The target, an HxlR family DNA-binding transcriptional regulator from Chitinophaga (possibly one domain of it): MKEEILIYPPALCPFALTVQIIGGKWKPLILHLVSSGANRFSLLEKHLPGISRKMLANQLREMEKDGLLTREIFAEVPPRVEYSLTEMGTSLLIAVEPMLKWGEKYLTPQYKRHTALHS

The starting binder, a 93-residue minibinder: SDAWQEAFDERVKDAAKRAIERERKALAEIIAEGIREGRSLDETIEPAERRLERKRRAFRDEPPDDPEIPEEAQERHREFLDGGLEELAELRQ

Modelled complex:
């Protein structure tokens, strides 16, 4: 019996589970920002215009629950909390890079061409 | 889960308490140095006041505006900074 290509039940489908973890407007951006050094709540909020503080806190908590981020506490006055990617989070960021390239090719090329013509 | 978040909140509170204790020791050492060197009262207190005012200004201008930091911990730091400056002002009287 070969297990070469099996249709997963929806609840166990790796594609569906991955979309659940990374899906939405903010989580891919948060992964990228943390990897790029925006590793505190105020820095993330600054680079995510339009996100509410409640939404950002919820996104970070969900991402930590899913194993993509960790929170570290530094004993300072005032105390400081920093976010870091886990190995799973770093691997996921790499895994979604083709999605960025696909979107650049099909969804945003008009923006880049128009910008180049005006500059 | 809830239990995990409660443990994290306690870790933040403990870290905040330790940071305050560490800062108190730093201030005490600043004062002790001024006394050992025979500085005037004002010259002894001024560096400690400058240190606290710098931290109070930083807290006011860029608060630890992370909702994962419990309000109790933030209030404790605010009270420490304001109270420390008040105590130093009393020493000048």
């Amino acid at each position: 019996m070969k297990e070469e290509i099996l249709i997963y039940p929806p609840a166990l489908c790796p594609f569906a589970l991955t979309v659940q973890i990374i899906g939405g407007k903010w989580k891919p951006l948060i992964l990228h920002l943390v990897s790029s050094g925006a590793n505190r709540f105020s820095l993330l909020e600054k680079h995510l215009p339009g996100i509410s503080r409640k939404m950002l806190a919820n996104q970070l908590r969900e991402m930590e629950k899913d194993g993509l981020l960790t929170r570290e506490i530094f004993a300072e006055v005032p105390p400081r909390v920093e976010y870091s990617l886990t190995e799973m989070g770093t691997s996921l960021l790499i895994a979604v890079e083709p999605m960025l390239k696909w979107g650049e090719k099909y969804l945003t090329p008009q923006y880049k061409r128009h910008t180049a013509l005006h500059s | 889960s809830d239990a995990w978040q409660e443990a994290f909140d306690e870790r933040v509170k403990d870290a905040a308490k330790r940071a305050i204790e560490r800062e108190r020791k730093a201030l005490a050492e600043i004062i002790a140095e001024g006394i050992r060197e025979g500085r005037s009262l004002d010259e002894t207190i001024e560096p400690a006041e400058r240190r606290l005012e710098r931290k109070r200004r930083a807290f006011r201008d860029e608060p630890p505006d992370d909702p994962e930091i419990p309000e109790e911990a933030q209030e404790r730091h605010r009270e420490f900074l304001d109270g420390g400056l008040e105590e130093l002002a009393e020493l000048r009287q």

The target site spanned helical residues including F41, R53 and R61, strands carrying R71, I73, V81 and Y83, and a largely nonpolar loop from A75 to P79. All structures and outcomes here reflect a prediction model's view of the interface, not laboratory measurements. Mutated positions always refer to the binder.

## Trial 1: position 67

With P to R at position 67, the binder was predicted to outperform the starting design, which had no reliable placement. The loop arginine rested against target K54 and A57, perhaps through its long aliphatic stem. This became the parent sequence.

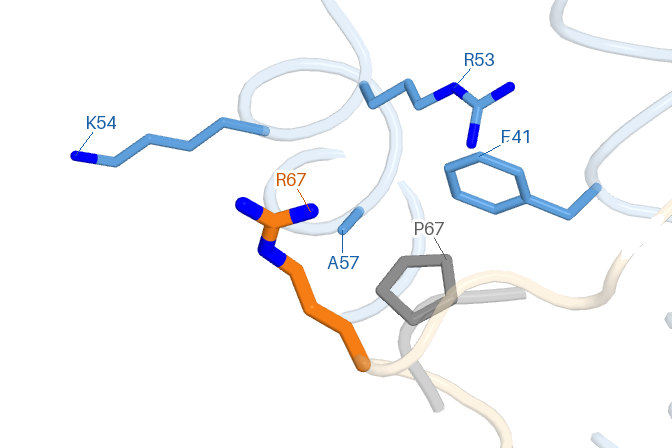
P to R at position 67, old side chain gray and new orange, with target F41, R53, K54 and A57 in blue. In every panel, a dashed line is a polar contact in that particular model; the text counts only contacts that most of the models share.

## Trial 2: positions 8, 55, 68

After F to Y at position 8, K to L at 55 and E to D at 68, predicted binding appeared reduced. F8 had touched target R71 and I73, while K55 and E68 had hydrogen-bonded to the target's V77 backbone and Y83, respectively. Leucine could not supply such a bond, but without a dependable pose the cause stayed unclear.

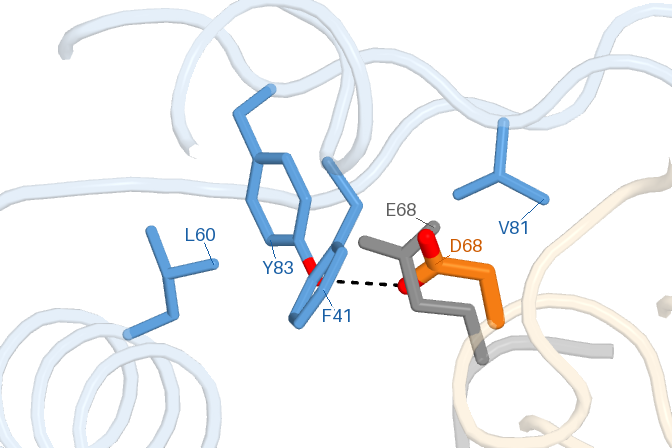
E to D at position 68, with target F41, V81 and Y83.

## Trial 3: positions 4, 66

After W to F at position 4 and D to E at 66, predicted affinity improved. Neither position had held a steady contact. F4 now met target E64, E66 remained free, and binder K55 and F59 gained packing against target P78 and P79, respectively. Both mutations were kept.

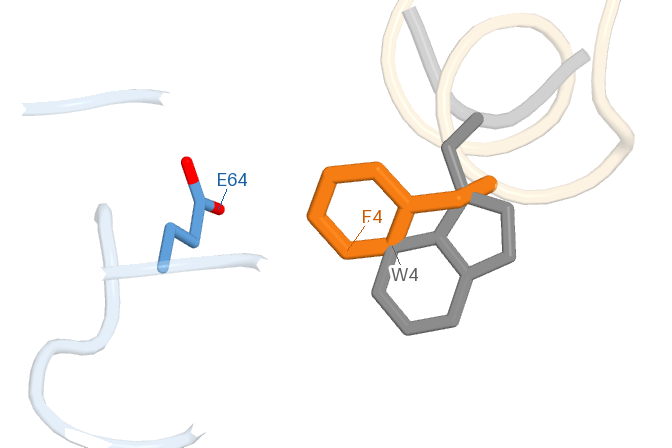
W to F at position 4, with target E64.

## Trial 4: positions 8, 68

F to M at position 8 with E to H at 68 seemingly lowered computed affinity relative to the parent sequence, leaving no settled pose. Losing either the ring against target R71 and I73 or the carboxylate bonded to target Y83 could explain it.

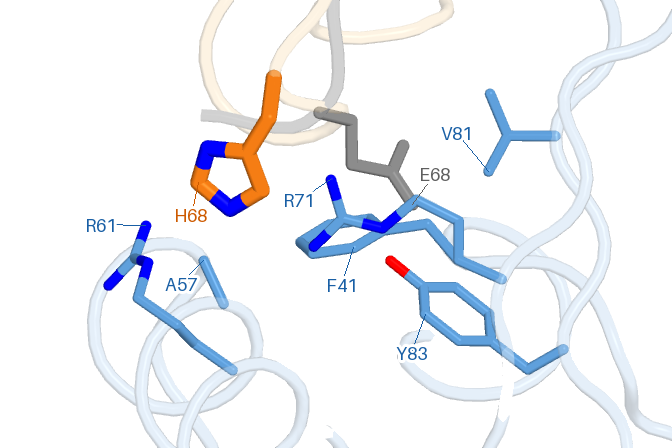
E to H at position 68, with target F41, V81 and Y83.

## Trial 5: positions 59, 77

For F to W at position 59 with H to L at 77, modelled association was disfavored and placement uncertain. F59 had covered target P78 and P79, and H77 target V77 and P79. Both replacements were hydrophobic, suggesting that this loop needed more than nonpolar surface.

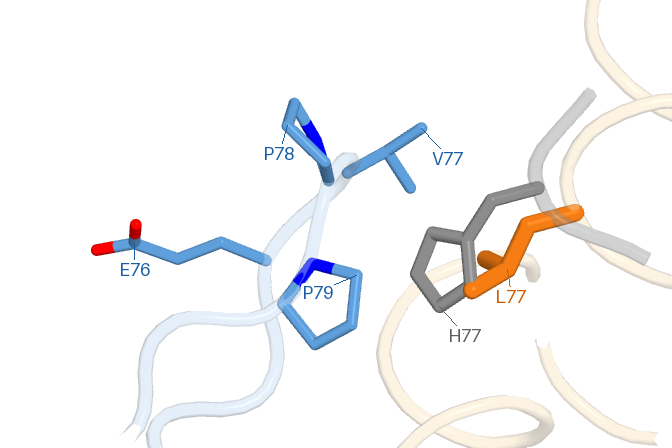
H to L at position 77, with target E76 through P79.

## Trial 6: positions 4, 67

With F to W at position 4 and R to P at 67, the binder was predicted to underperform the parent sequence. Position 4 shifted from target E64 to K65, and position 67 from target K54 and A57 to F41. Gains included a salt bridge from binder D65 to target R40, but K55 and F59 of the binder lost contacts with the target loop, possibly the greater cost.

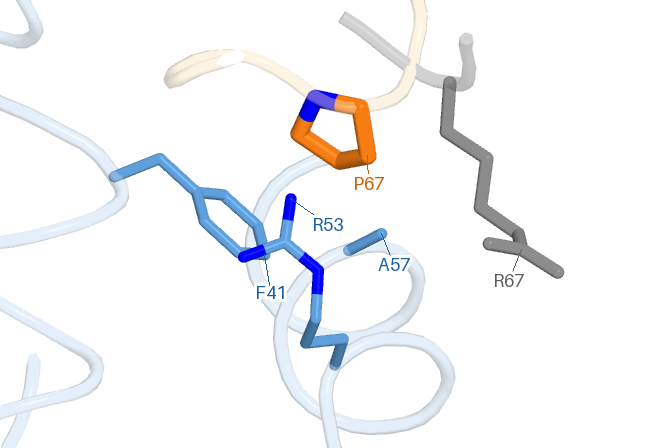
R to P at position 67, the old binder overlaid on the new pose, with target F41, R53 and A57.

## Trial 7: positions 12, 19

After V to I at position 12 and A to W at 19, predicted binding appeared sharply reduced, with no credible pose. In helix 1, V12 had touched target I73, and A19 target A75 and E76. Tryptophan may have overfilled a space suited to a methyl group.

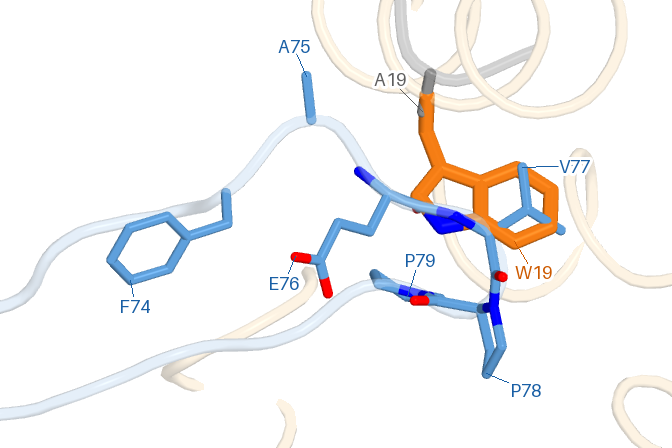
A to W at position 19, overlaid on the parent pose, with target A75 and E76.

## Trial 8: positions 18, 23

After R to M at position 18 and E to F at 23, computed affinity fell and the pose became uncertain. The original residues had only grazed target A75 and V77, so contacts did not explain the loss.

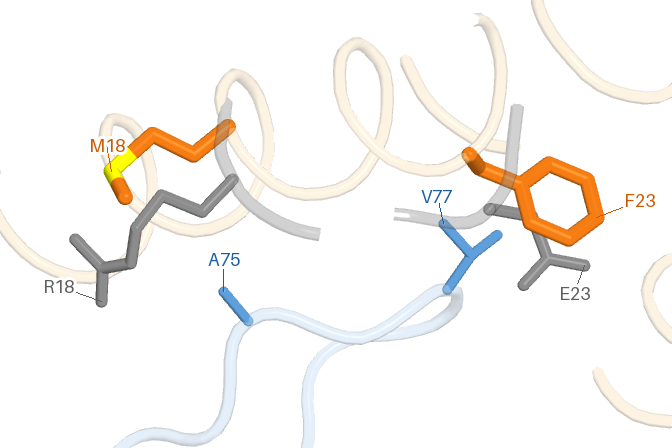
R to M at position 18 and E to F at 23, with target A75 and V77.

## Trial 9: positions 22, 64

R to V at position 22 with P to E at 64 seemingly lowered predicted affinity, and no firm pose emerged. Valine could not reproduce the hydrogen bond from R22 to the target's A75 backbone. P64 had merely brushed target R53 and P79, but may have stiffened the binder's loop.

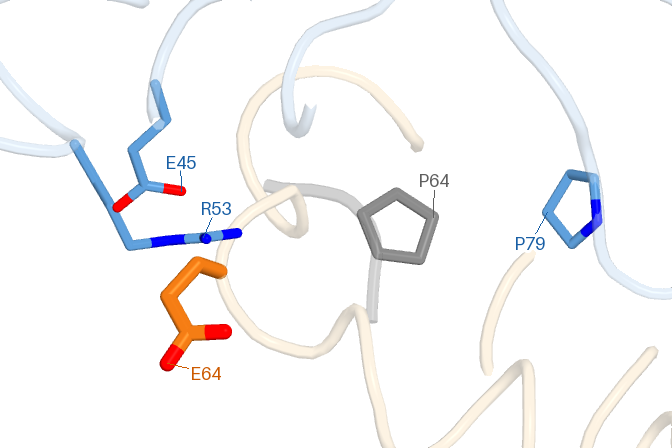
P to E at position 64, overlaid on the parent pose, with target E45, R53 and P79.

## Trial 10: positions 15, 77

For A to W at position 15 with H to V at 77, modelled association was strongly disfavored, without reliable docking. A15 had sat against target I73 and A75, where tryptophan probably lacked room. Valine may also have fallen short of target V77 and P79.

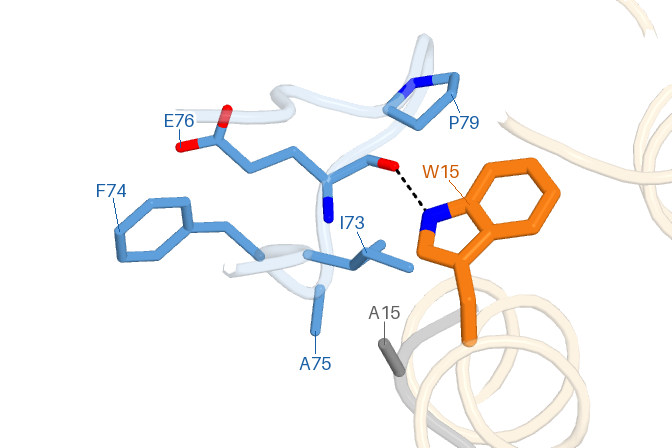
A to W at position 15, with target I73 and A75.

## Trial 11: positions 8, 19, 69

With F to L at position 8, A to Y at 19 and I to M at 69, the binder was predicted to fall far below the parent sequence and had no clear placement. All three had made target contacts: F8 with R71 and I73, A19 with A75 and E76, I69 with P79 and V81. Bulk at 19 was again a suspect, though never isolated.

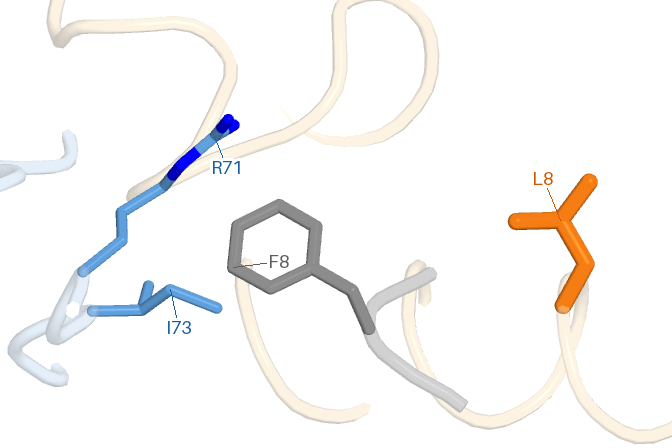
F to L at position 8, overlaid on the parent pose, with target R71 and I73.

## Trial 12: positions 18, 67

After R to T at position 18 and R to D at 67, predicted binding appeared unchanged. T18 settled against target A75, and D67 still met target A57 without the like charge beside target K54. Lost packing against target P78 and P79 may have offset any benefit. The parent sequence remained that of trial 3.

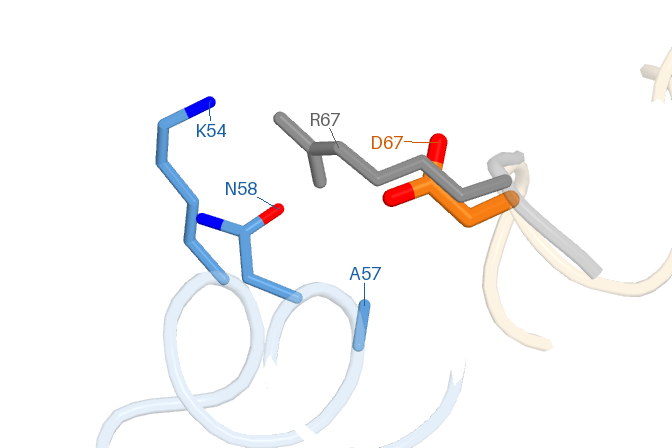
R to D at position 67, with target K54, A57 and N58.

## Trial 13: position 63

After P to W at position 63, computed affinity dropped steeply, with no trustworthy pose. The proline's marginal contact with target R53 could not account for this; altered loop shape or crowding might.

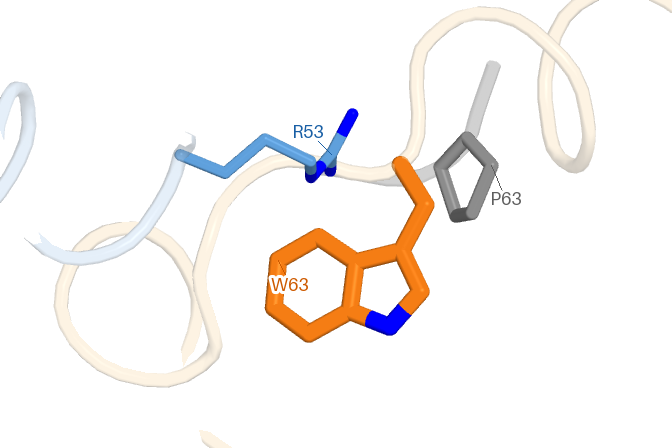
P to W at position 63, with target R53.

## Trial 14: positions 64, 69

P to A at position 64 with I to W at 69 seemingly left predicted affinity far lower and docking unresolved. Tryptophan may not have fitted where I69 met target P79 and V81, and removing the lightly contacting P64 may have loosened the binder's loop.

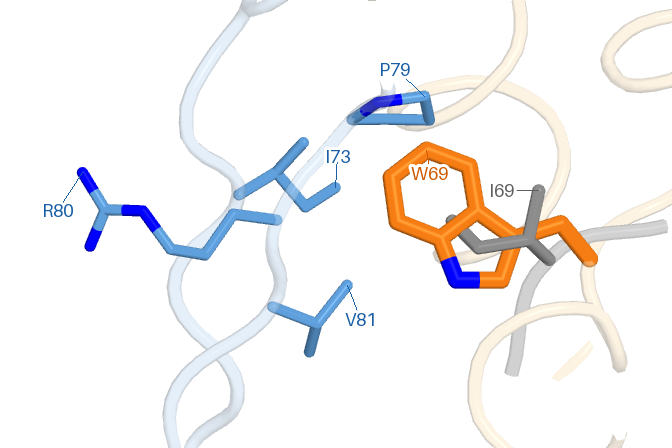
I to W at position 69, with target I73, P79 and V81.

## Trial 15: positions 67, 77

For R to P at position 67 with H to Q at 77, modelled association was favored over the parent sequence. P67 lay against target F41, removing the like charge near target K54. Q77 retained histidine's packing on target V77 and P79 and added a hydrogen bond to the target's E76 backbone, although binder K55 lost its own backbone bond.

Proline had fared worse in other backgrounds (trials 1 and 6), so either glutamine supplied the gain or proline's value depended on context. Both mutations were kept.

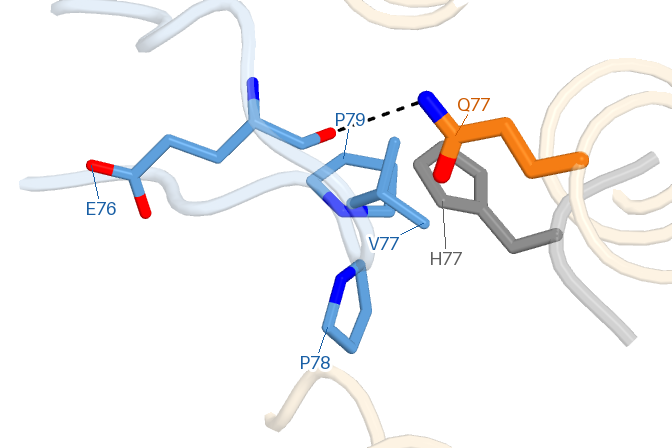
H to Q at position 77, with target E76 through P79.

## Trial 16: positions 55, 68, 74

With K to H at position 55, E to D at 68 and Q to L at 74, the binder was predicted to outperform the parent sequence. H55 restored the hydrogen bond to the target's V77 backbone. D68 preserved the salt bridges that E68 had by now formed with target R61 and R71, a different setting from trial 2. Position 74, previously without steady contact, put leucine against the nonpolar ring of target P79, which binder I69 released. All three were carried forward, their separate contributions unknown.

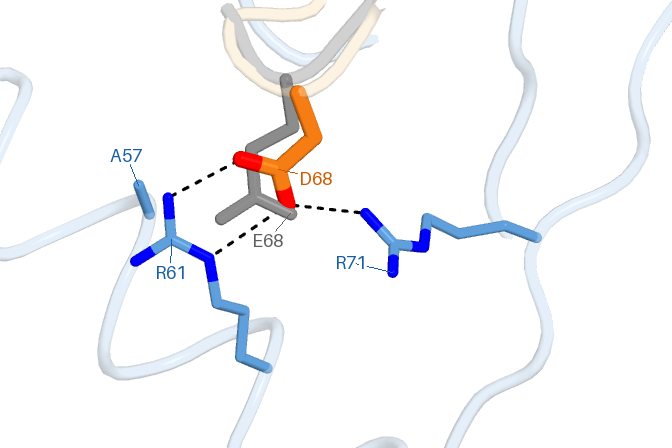
E to D at position 68, with target A57, R61 and R71.

## Trial 17: positions 16, 65

After A to I at position 16 and D to Y at 65, predicted binding appeared reduced. I16 reached target P79 more fully, and Y65 met target F41 and R53. That packing probably failed to repay the loss of aspartate's salt bridge to target R40 and hydrogen bonds to target S42.

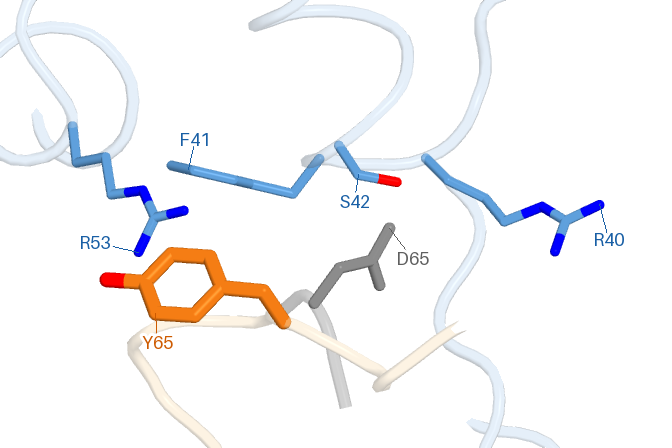
D to Y at position 65, with target R40, F41, S42 and R53.

## Trial 18: positions 15, 65

After A to N at position 15 and D to E at 65, computed affinity declined. E65 maintained the bonds to target R40 and S42, and N15 touched target I73 as well as A75, so the contacts offered no clear explanation. Burying a polar amide may have been costly.

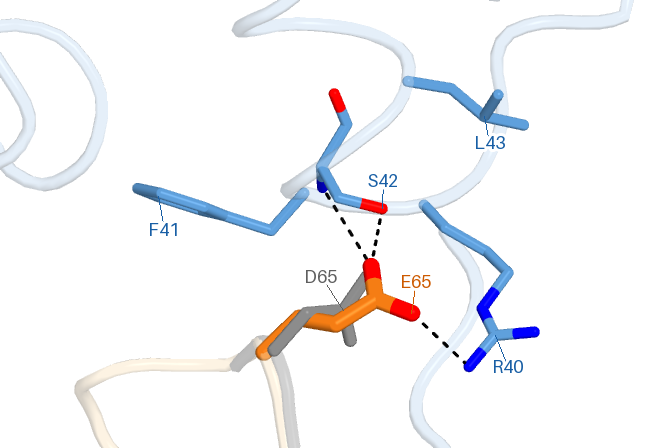
D to E at position 65, with target R40, F41 and S42.

## The resulting design

The trial 16 design was the best overall, with a confidently modelled interface and far better predicted binding than the start: SDAFQEAFDERVKDAAKRAIERERKALAEIIAEGIREGRSLDETIEPAERRLERHRRAFRDEPPDEPDIPEEALERQREFLDGGLEELAELRQ

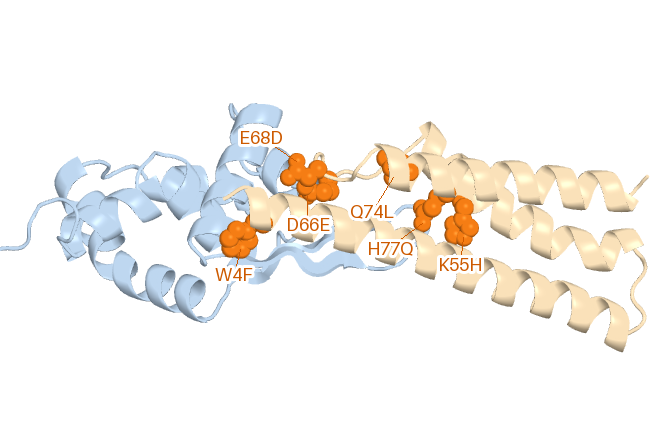
The final complex, target pale blue and binder pale orange, with side chains that differ from the start as orange spheres.

The predictions favored three contact regions, though most evidence came from combined mutations. Binder helix 1 placed phenylalanines at 4 and 8 against target E64 and the R71/I73 strand, compact residues at 12, 15 and 19 along target I73 to E76, and a hydrogen-bonding arginine at 22. The target's E76 to P79 loop suited backbone hydrogen bonds from binder H55 and Q77, with nonpolar cover from binder F59 and L74. The binder's own loop supplied acids at 65, 66 and 68 for target R40, R61 and R71, while its P67 and I69 covered target F41 and V81.

The predictions disfavored variants that put large aromatics at binder positions 15, 19, 63 or 69, replaced F8, R22 or P64, or traded the acid at 65 for packing.